# A nanobody against a bacterial DUF6881 domain-containing protein

The starting design was a nanobody (VHH) modelled against a bacterial DUF6881 domain-containing protein, possibly just one domain of it. Residues are numbered sequentially along each chain, without an antibody numbering scheme.

Target sequence: MKYLKVKWIHSLDSEPVFIYSEIDENSLEIRKVEIYLDGRIGYASKSEVSGGSNLSIEPLPSMKEISNDSQFEPIEISCAEFEGIWSNRKL

Starting nanobody: QVQLVQSGGGLVQAGGSLRLSCAASVRTAIIIVMGWYRQAPGKQRELVADINRNGLTDYADSGKGRFTISRDNAKNTVYLQMNRLKPEDTAVYYCHALRIDDNVEFAWGQGTQVTVSS

Folding the sequences together gives this model.
Amino acid sequence: MKYLKVKWIHSLDSEPVFIYSEIDENSLEIRKVEIYLDGRIGYASKSEVSGGSNLSIEPLPSMKEISNDSQFEPIEISCAEFEGIWSNRKL
Amino acid sequence: QVQLVQSGGGLVQAGGSLRLSCAASVRTAIIIVMGWYRQAPGKQRELVADINRNGLTDYADSGKGRFTISRDNAKNTVYLQMNRLKPEDTAVYYCHALRIDDNVEFAWGQGTQVTVSS
């Protein structure tokens, strides 16, 4: 399992500013948390969806591919950091 | 990291009032949302009230009309005024904050007991 945090640089209320993803060895998304500029939280897993968030049905791009657009700043994070975000998903 | 220190709480008779305080270690103006959750024994933690950076408030139905959340940015503190308290309001009250900058940070206070006697 790998864990990604993508900062999305924009000023829109309708799109997340942070996207947290748990991905498997095939880059398929297992869990996701999306955090919006006003503090709204969306999340998704195989068993739950909330806040308009859904798991990607396609493999995620590589971090290099994501960072080709300067609006996105991807970083690999630890499992502990992802779990901290996930445990607060229902705020 | 944001540190939240709670004060207030205690024992009060039904119909009484309490004010809870939650002081933040950073300026409250940079915190997106602050407020309180509560948890009674054997129950899920539930929202009580919150206030966002723009001063917009949200209240759970259980306290609406009796509870007022406010913010004093000069003191980096959020207050929950609880009036006409009922035994059903008995719970541990937790302050929370969400900060978003280069990182996302969730912070929780230590909890304060509110006990309303009949």
């Amino acid at each position: 399992m790998k864990y990604l945090k993508v900062k999305w640089i924009h000023s829109l209320d309708s799109e997340p500013v942070f996207i947290y993803s748990e991905i498997d060895e095939n880059s398929l998304e297992i869990r996701k948390v999306e955090i919006y500029l006003d503090g709204r939280i969306g999340y998704a897993s195989k068993s739950e969806v909330s806040g308009g968030s859904n798991l990607s049905i396609e493999p995620l791009p590589s971090m290099k591919e994501i960072s080709n657009d300067s609006q996105f700043e991807p970083i690999e994070i630890s499992c502990a950091e992802f779990e901290g975000i996930w445990s607060n998903r229902k705020l | 990291q944001v540190q939240l220190v709670q004060s207030g709480g205690g024992l009060v008779q039904a119909g009484g009032s309490l004010r809870l305080s939650c002081a933040a270690s950073v300026r409250t103006a940079i915190i997106i949302v602050m407020g309180w959750y509560r948890q009674a024994p054997g129950k899920q933690r539930e929202l009580v009230a919150d206030i966002n950076r723009n001063g917009l408030t949200d209240y759970a139905d259980s306290g609406k009309g009796r509870f007022t959340i406010s913010r004093d940015n000069a003191k980096n503190t959020v207050y929950l005024q609880m009036n006409r308290l009922k035994p059903e309001d008995t719970a541990v009250y937790y302050c929370h904050a969400l900060r978003i900058d280069d990182n996302v940070e969730f912070a929780w206070g230590q909890g304060t007991q509110v006990t309303v006697s009949s």

The nanobody sat mainly through CDR3. Its V104 lay against target F18, Y20, I35 and I85, and its F106 against I41, I85, N88 and L91, covering a largely hydrophobic surface of strands, helix and chain end. Nearby, binder L98 met target G39, I100 met F18, D102 formed a salt bridge with K7, and N103 hydrogen-bonded to K5. Binder I32 in CDR1 rested on target D38. Framework residues Y37 and W108 flanked target L91, with W108 also hydrogen-bonding to N88.

Every structure and binding effect here was computed from predicted interfaces, and none was measured.

## Round 1: I32->V + L98->I + N103->D

With I32->V + L98->I + N103->D, the modelled interaction got stronger, and the variant became the current lead. Binder V32 stayed on target D38, while I98 traded G39 for the more hydrophobic L91. Binder D103 turned the hydrogen bond to target K5 into a salt bridge, but brought its charge near E81. Binder I100 gained target I35, and V104 lost Y20 and I85. No single substitution could be credited.

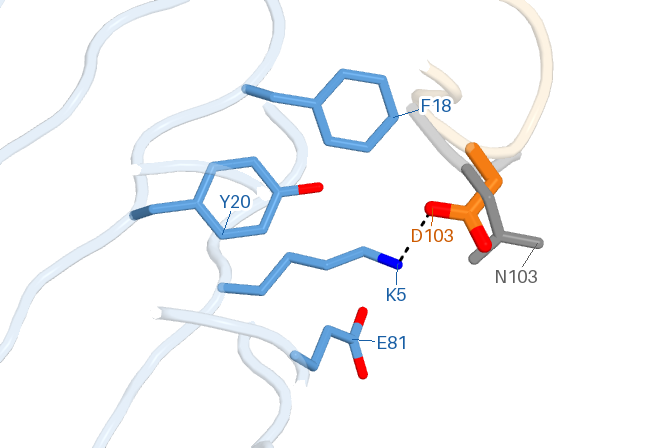
N103->D is shown with the old side chain in gray, the new one in orange, and target K5, F18, Y20 and E81 in blue. These views use one predicted model apiece and draw its polar contacts as dashes; some don't hold up in repeat predictions, and the text doesn't count them.

## Round 2: I98->Y + V104->F

I98->Y + V104->F underperformed the current lead by a wide margin in silico and was dropped. No reliable binding mode emerged. Binder I98 had rested on target L91 and V104 on F18 and I35. Aromatic rings keep much of that hydrophobic character but need more room, so crowding was a plausible cause.

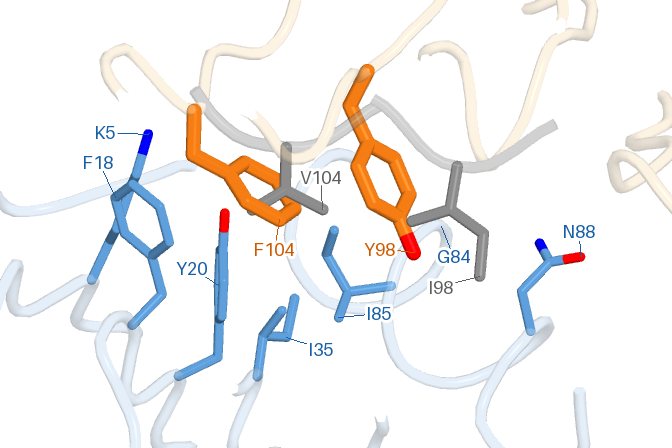
V104->F and I98->Y are shown with target F18, Y20, I35 and I85.

## Round 3: D103->N

Reverting D103->N left the modelled interaction essentially unchanged, and the lead kept D103. The salt bridge to target K5 became a hydrogen bond again, the like-charge pairing with E81 disappeared, and binder V104 regained target I85. Attraction and repulsion may have roughly cancelled, which suggested that the earlier gain owed more to position 32 or 98.

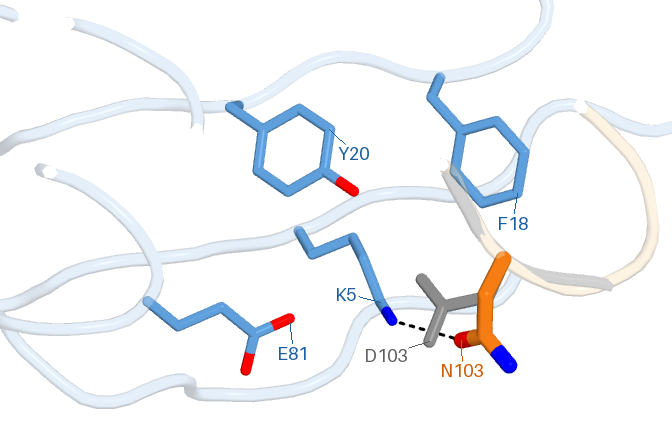
D103->N is shown with target K5, F18, Y20 and E81.

## Round 4: I98->L + F106->E

The modelled interaction got much weaker with I98->L + F106->E, which could not be placed confidently and was discarded. Leucine at 98 had been compatible with the starting pose, so suspicion fell on E106. It put a carboxylate where a phenyl ring had covered target I41, I85, N88 and L91, and burying a charge among mostly nonpolar groups is costly.

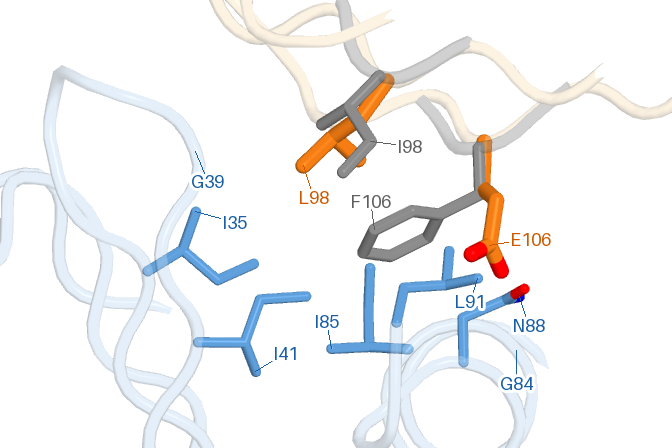
F106->E and I98->L, laid onto the earlier design's pose, are shown with target I41, I85, N88 and L91.

## Round 5: D103->N + F106->R

D103->N + F106->R fell far short of the current lead in silico, gave no dependable pose and was set aside. Because D103->N alone had made little difference, R106 was the likely cause. A positive charge apparently suited the pocket around target I41, I85 and L91 no better than a negative one.

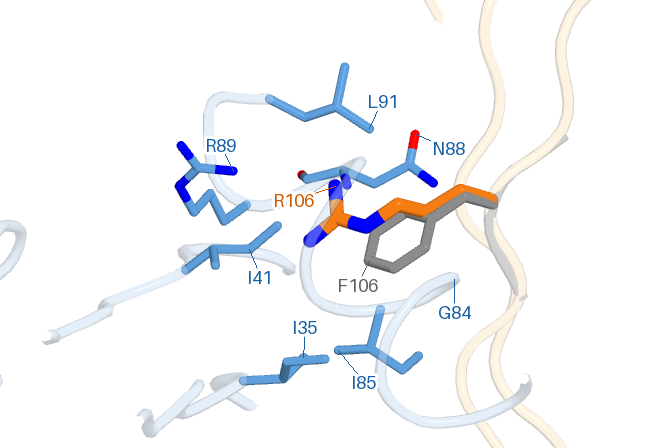
F106->R, laid onto the earlier design's pose, is shown with target I41, I85, N88 and L91.

## Round 6: I98->L + D103->N + F106->E

Combining I98->L + D103->N + F106->E made the modelled interaction far weaker, so the lead stood. The nanobody settled differently: its E106 left the hydrophobic pocket for a salt bridge with target K5, L98 moved from L91 to I85, and N103 only grazed L37. The glutamate had found a partner, but at the expense of the original arrangement.

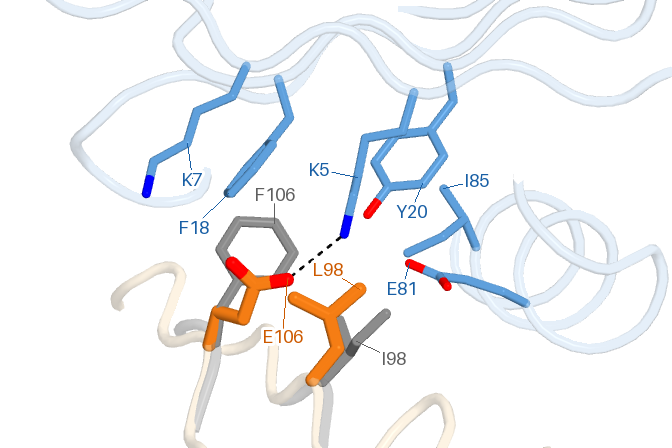
F106->E and I98->L are shown near target K5, F18 and I85, with the old binder laid onto the new pose.

## Round 7: D101->E + D103->N + F106->E

In silico, D101->E + D103->N + F106->E underperformed heavily and was not kept. Again the pose shifted and binder E106 paired with target K5, while N103 merely brushed G39. CDR3 residue D101 had been in marginal contact with target K7 and F18, and E101 held no stable contact. The recurring shift pointed to the loss of F106.

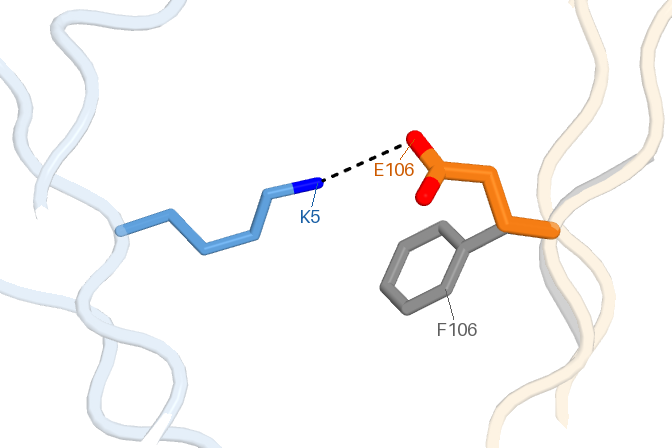
F106->E is shown near target K5, with the old binder laid onto the new pose.

## Round 8: I100->L + D103->M

A much weaker modelled interaction followed I100->L + D103->M, and the lead was retained. Binder L100 kept target F18 and I35 and added L37, while V33 reached G39. However, M103 had no lasting partner, and W108 lost its hydrogen bond to target N88. Those polar losses may have outweighed the extra packing, though the two substitutions were not separated.

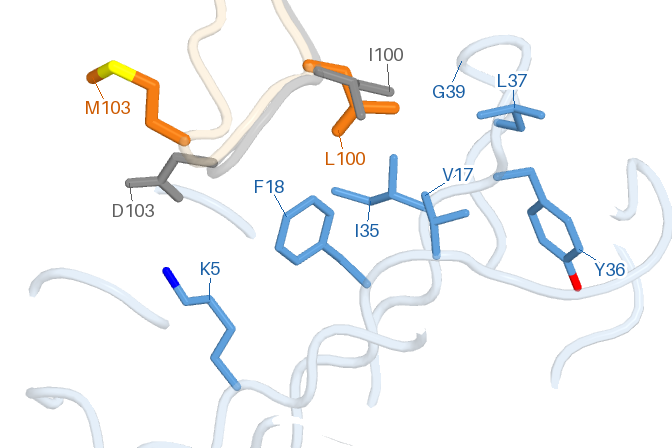
I100->L and D103->M are shown with target K5, F18, I35 and L37.

## Round 9: V104->W

V104->W alone sharply weakened the modelled interaction and was rejected. Valine had fitted against target F18 and I35, whereas tryptophan yielded no credible pose. Together with the phenylalanine variant in round 2, this suggested a site with room for only a compact hydrophobic side chain.

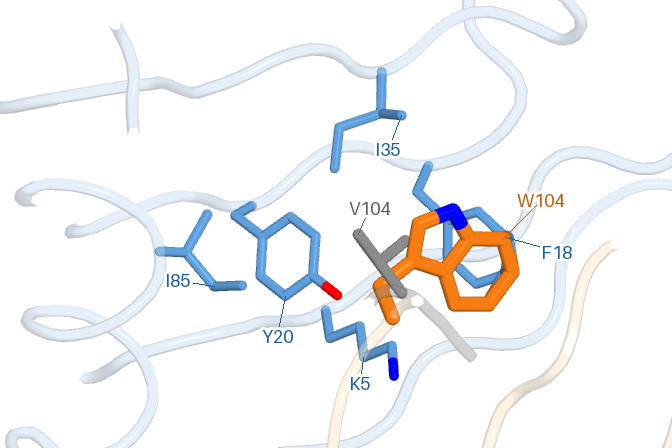
V104->W is shown with target F18, Y20, I35 and I85.

## Round 10: N52->Y + L56->E

The CDR2 pair N52->Y + L56->E outperformed the current lead in silico and replaced it. Neither original residue had a steady target contact. Afterwards, binder Y52 lightly touched target D38, E56 still had no stable partner, and H96 in CDR3 gained contact with L91. These small changes did not clearly explain the gain.

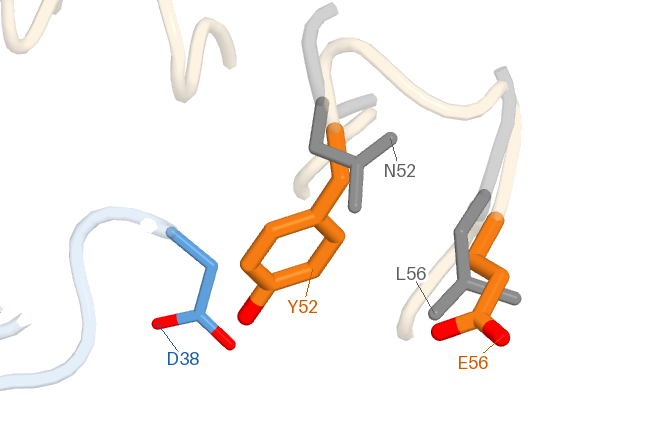
N52->Y and L56->E are shown with target D38.

## Round 11: H96->W + I100->M + F106->H

For H96->W + I100->M + F106->H, the modelled interaction was far weaker, with no trustworthy pose, and the lead stayed. Binder H96 had lain on target L91, I100 on F18 and I35, and F106 in its pocket, now including I35. Histidine is smaller and more polar than phenylalanine, but the bulky W96 or flexible M100 could also have contributed.

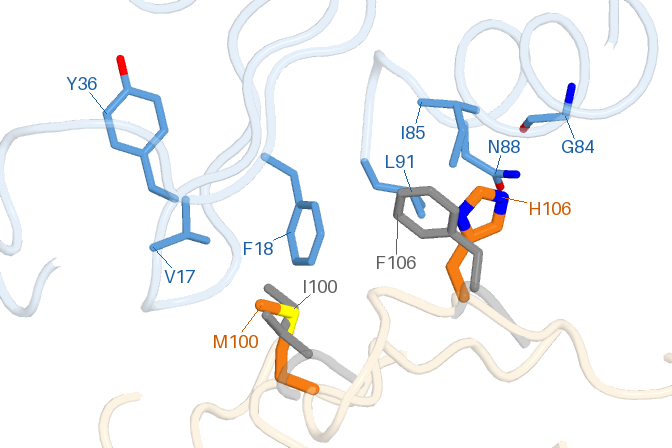
F106->H and I100->M, laid onto the earlier design's pose, are shown with target F18, I85, N88 and L91.

## Round 12: V32->S + F106->N

V32->S + F106->N underperformed badly in silico and was discarded, its placement left uncertain. Both substitutions replaced hydrophobic side chains with small polar ones. Binder V32 had touched only target D38, so removing the broad packing of F106 was probably the greater loss.

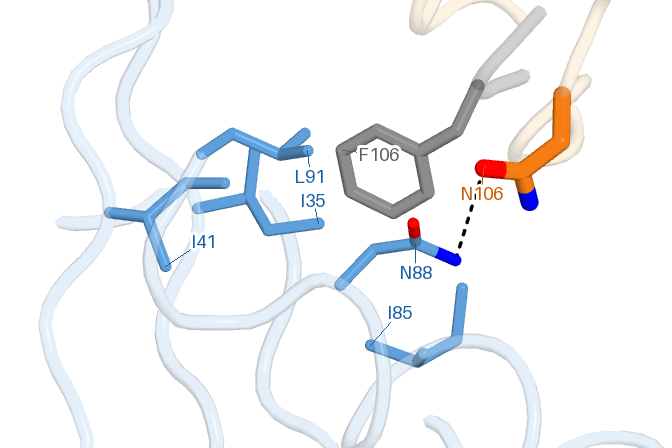
F106->N is shown with target I35, I41, I85, N88 and L91.

## Round 13: D103->E + V104->W + F106->W

The modelled interaction became much weaker with D103->E + V104->W + F106->W, and none was carried forward. All three enlarged CDR3 residues that had faced target K5 or the hydrophobic surface, and no confident complex resulted. V104->W alone had been similarly damaging, so little could be inferred about E103 or W106.

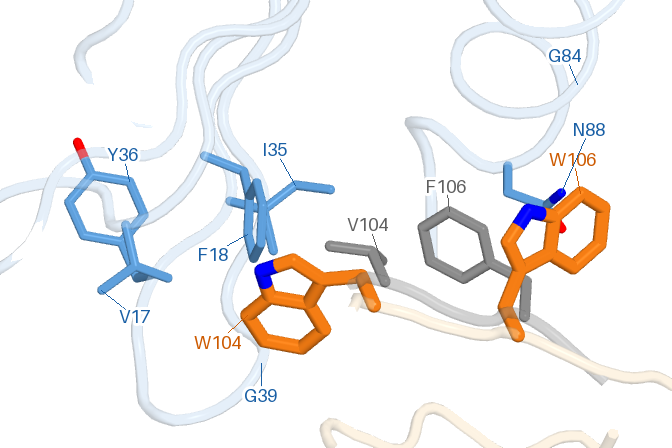
F106->W and V104->W, laid onto the earlier design's pose, are shown with target F18, I35 and N88.

## Round 14: D102->P

D102->P made the modelled interaction stronger and became the current lead. The salt bridge to target K7 was lost, and proline only skimmed K7 and F18. Binder I100 shifted from target F18 to L37, and V104 regained Y20. Proline restricts the backbone, so it may have held CDR3 in a favorable shape worth more than the ion pair.

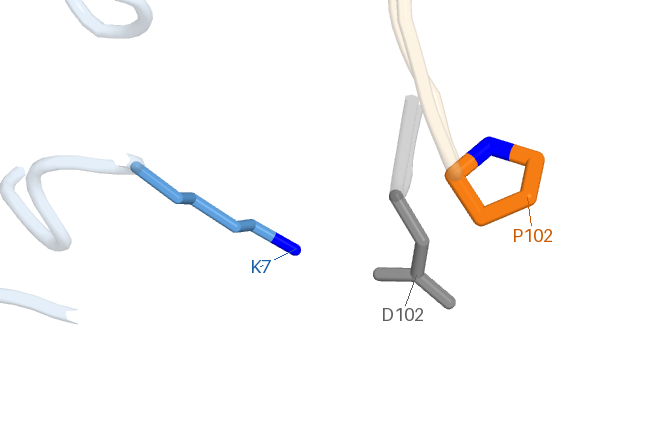
D102->P is shown with target K7.

## Round 15: I98->Y

On its own, I98->Y underperformed in silico, so I98 stayed. Tyrosine kept target L91, added packing on G39 and I41, and hydrogen-bonded to the G39 backbone, yet binder V32 lost D38. The ring may have nudged CDR1 away. The milder loss than in round 2 suggested that F104 had added to the damage there, although the lead had since changed.

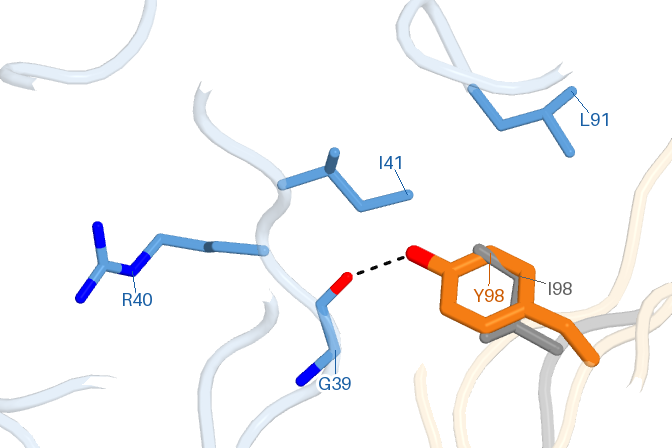
I98->Y is shown with target G39, R40, I41 and L91.

## Round 16: H96->I + I100->W + D103->Y

H96->I + I100->W + D103->Y left the modelled interaction far weaker and was not adopted. It replaced the binder residues contacting target L91, L37 and K5, and no convincing pose remained. Added aromatic bulk and the loss of a small polar partner for K5 were both possible causes.

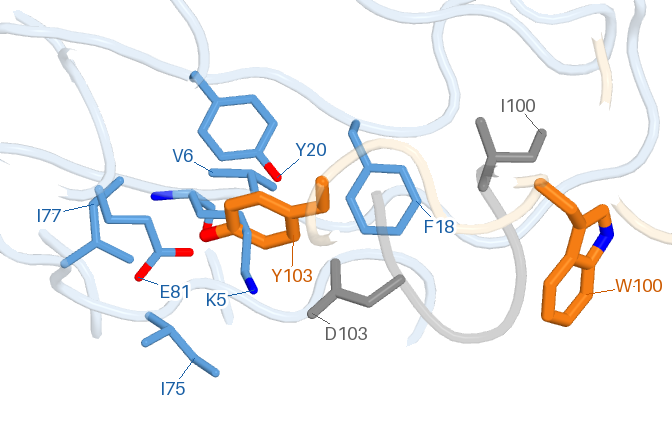
I100->W and D103->Y, laid onto the earlier design's pose, are shown with target K5, F18, Y20 and E81.

## The resulting design

The best design was the round 14 lead, carrying I32->V + N52->Y + L56->E + L98->I + D102->P + N103->D. It far outperformed the start in silico, with a confidently predicted interface.

Final nanobody: QVQLVQSGGGLVQAGGSLRLSCAASVRTAIIVVMGWYRQAPGKQRELVADIYRNGETDYADSGKGRFTISRDNAKNTVYLQMNRLKPEDTAVYYCHAIRIDPDVEFAWGQGTQVTVSS

In this model, binder Y52 packed against target R40 and E56 formed a salt bridge with it, offering a possible explanation for the CDR2 gain. Binder V32 and V33 both met target G39, and Y37 hydrogen-bonded to the K90 backbone.

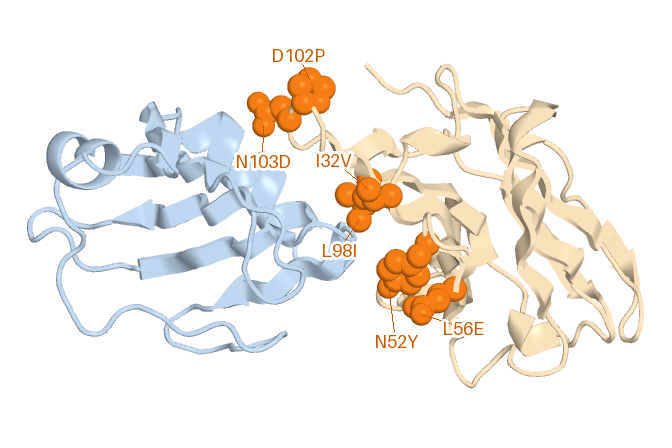
The whole final complex shows the target in pale blue, the binder in pale orange, and side chains differing from the start as orange spheres.

## What this target wants from a binder

The predictions favored a hydrophobic CDR3 core: phenylalanine at 106 against target I41, I85, N88 and L91, and a compact valine at 104 against F18, Y20, I35 and I85. Around it, they favored isoleucine at 98, joining binder Y37, H96 and W108 on target L91, with W108 keeping its hydrogen bond to N88. Aliphatic residues at 32 and 100 covered the target's L37 to G39 stretch.

At the edges, the predictions favored proline at 102, either aspartate or asparagine at 103 for target K5, and the Y52 and E56 pair beside R40.

They argued against aromatic bulk at 104 or 98, and against charged or polar replacements for F106, although that position was never changed alone. Added contacts did not reliably improve predicted binding, and preserving the fit of the core appeared to matter more.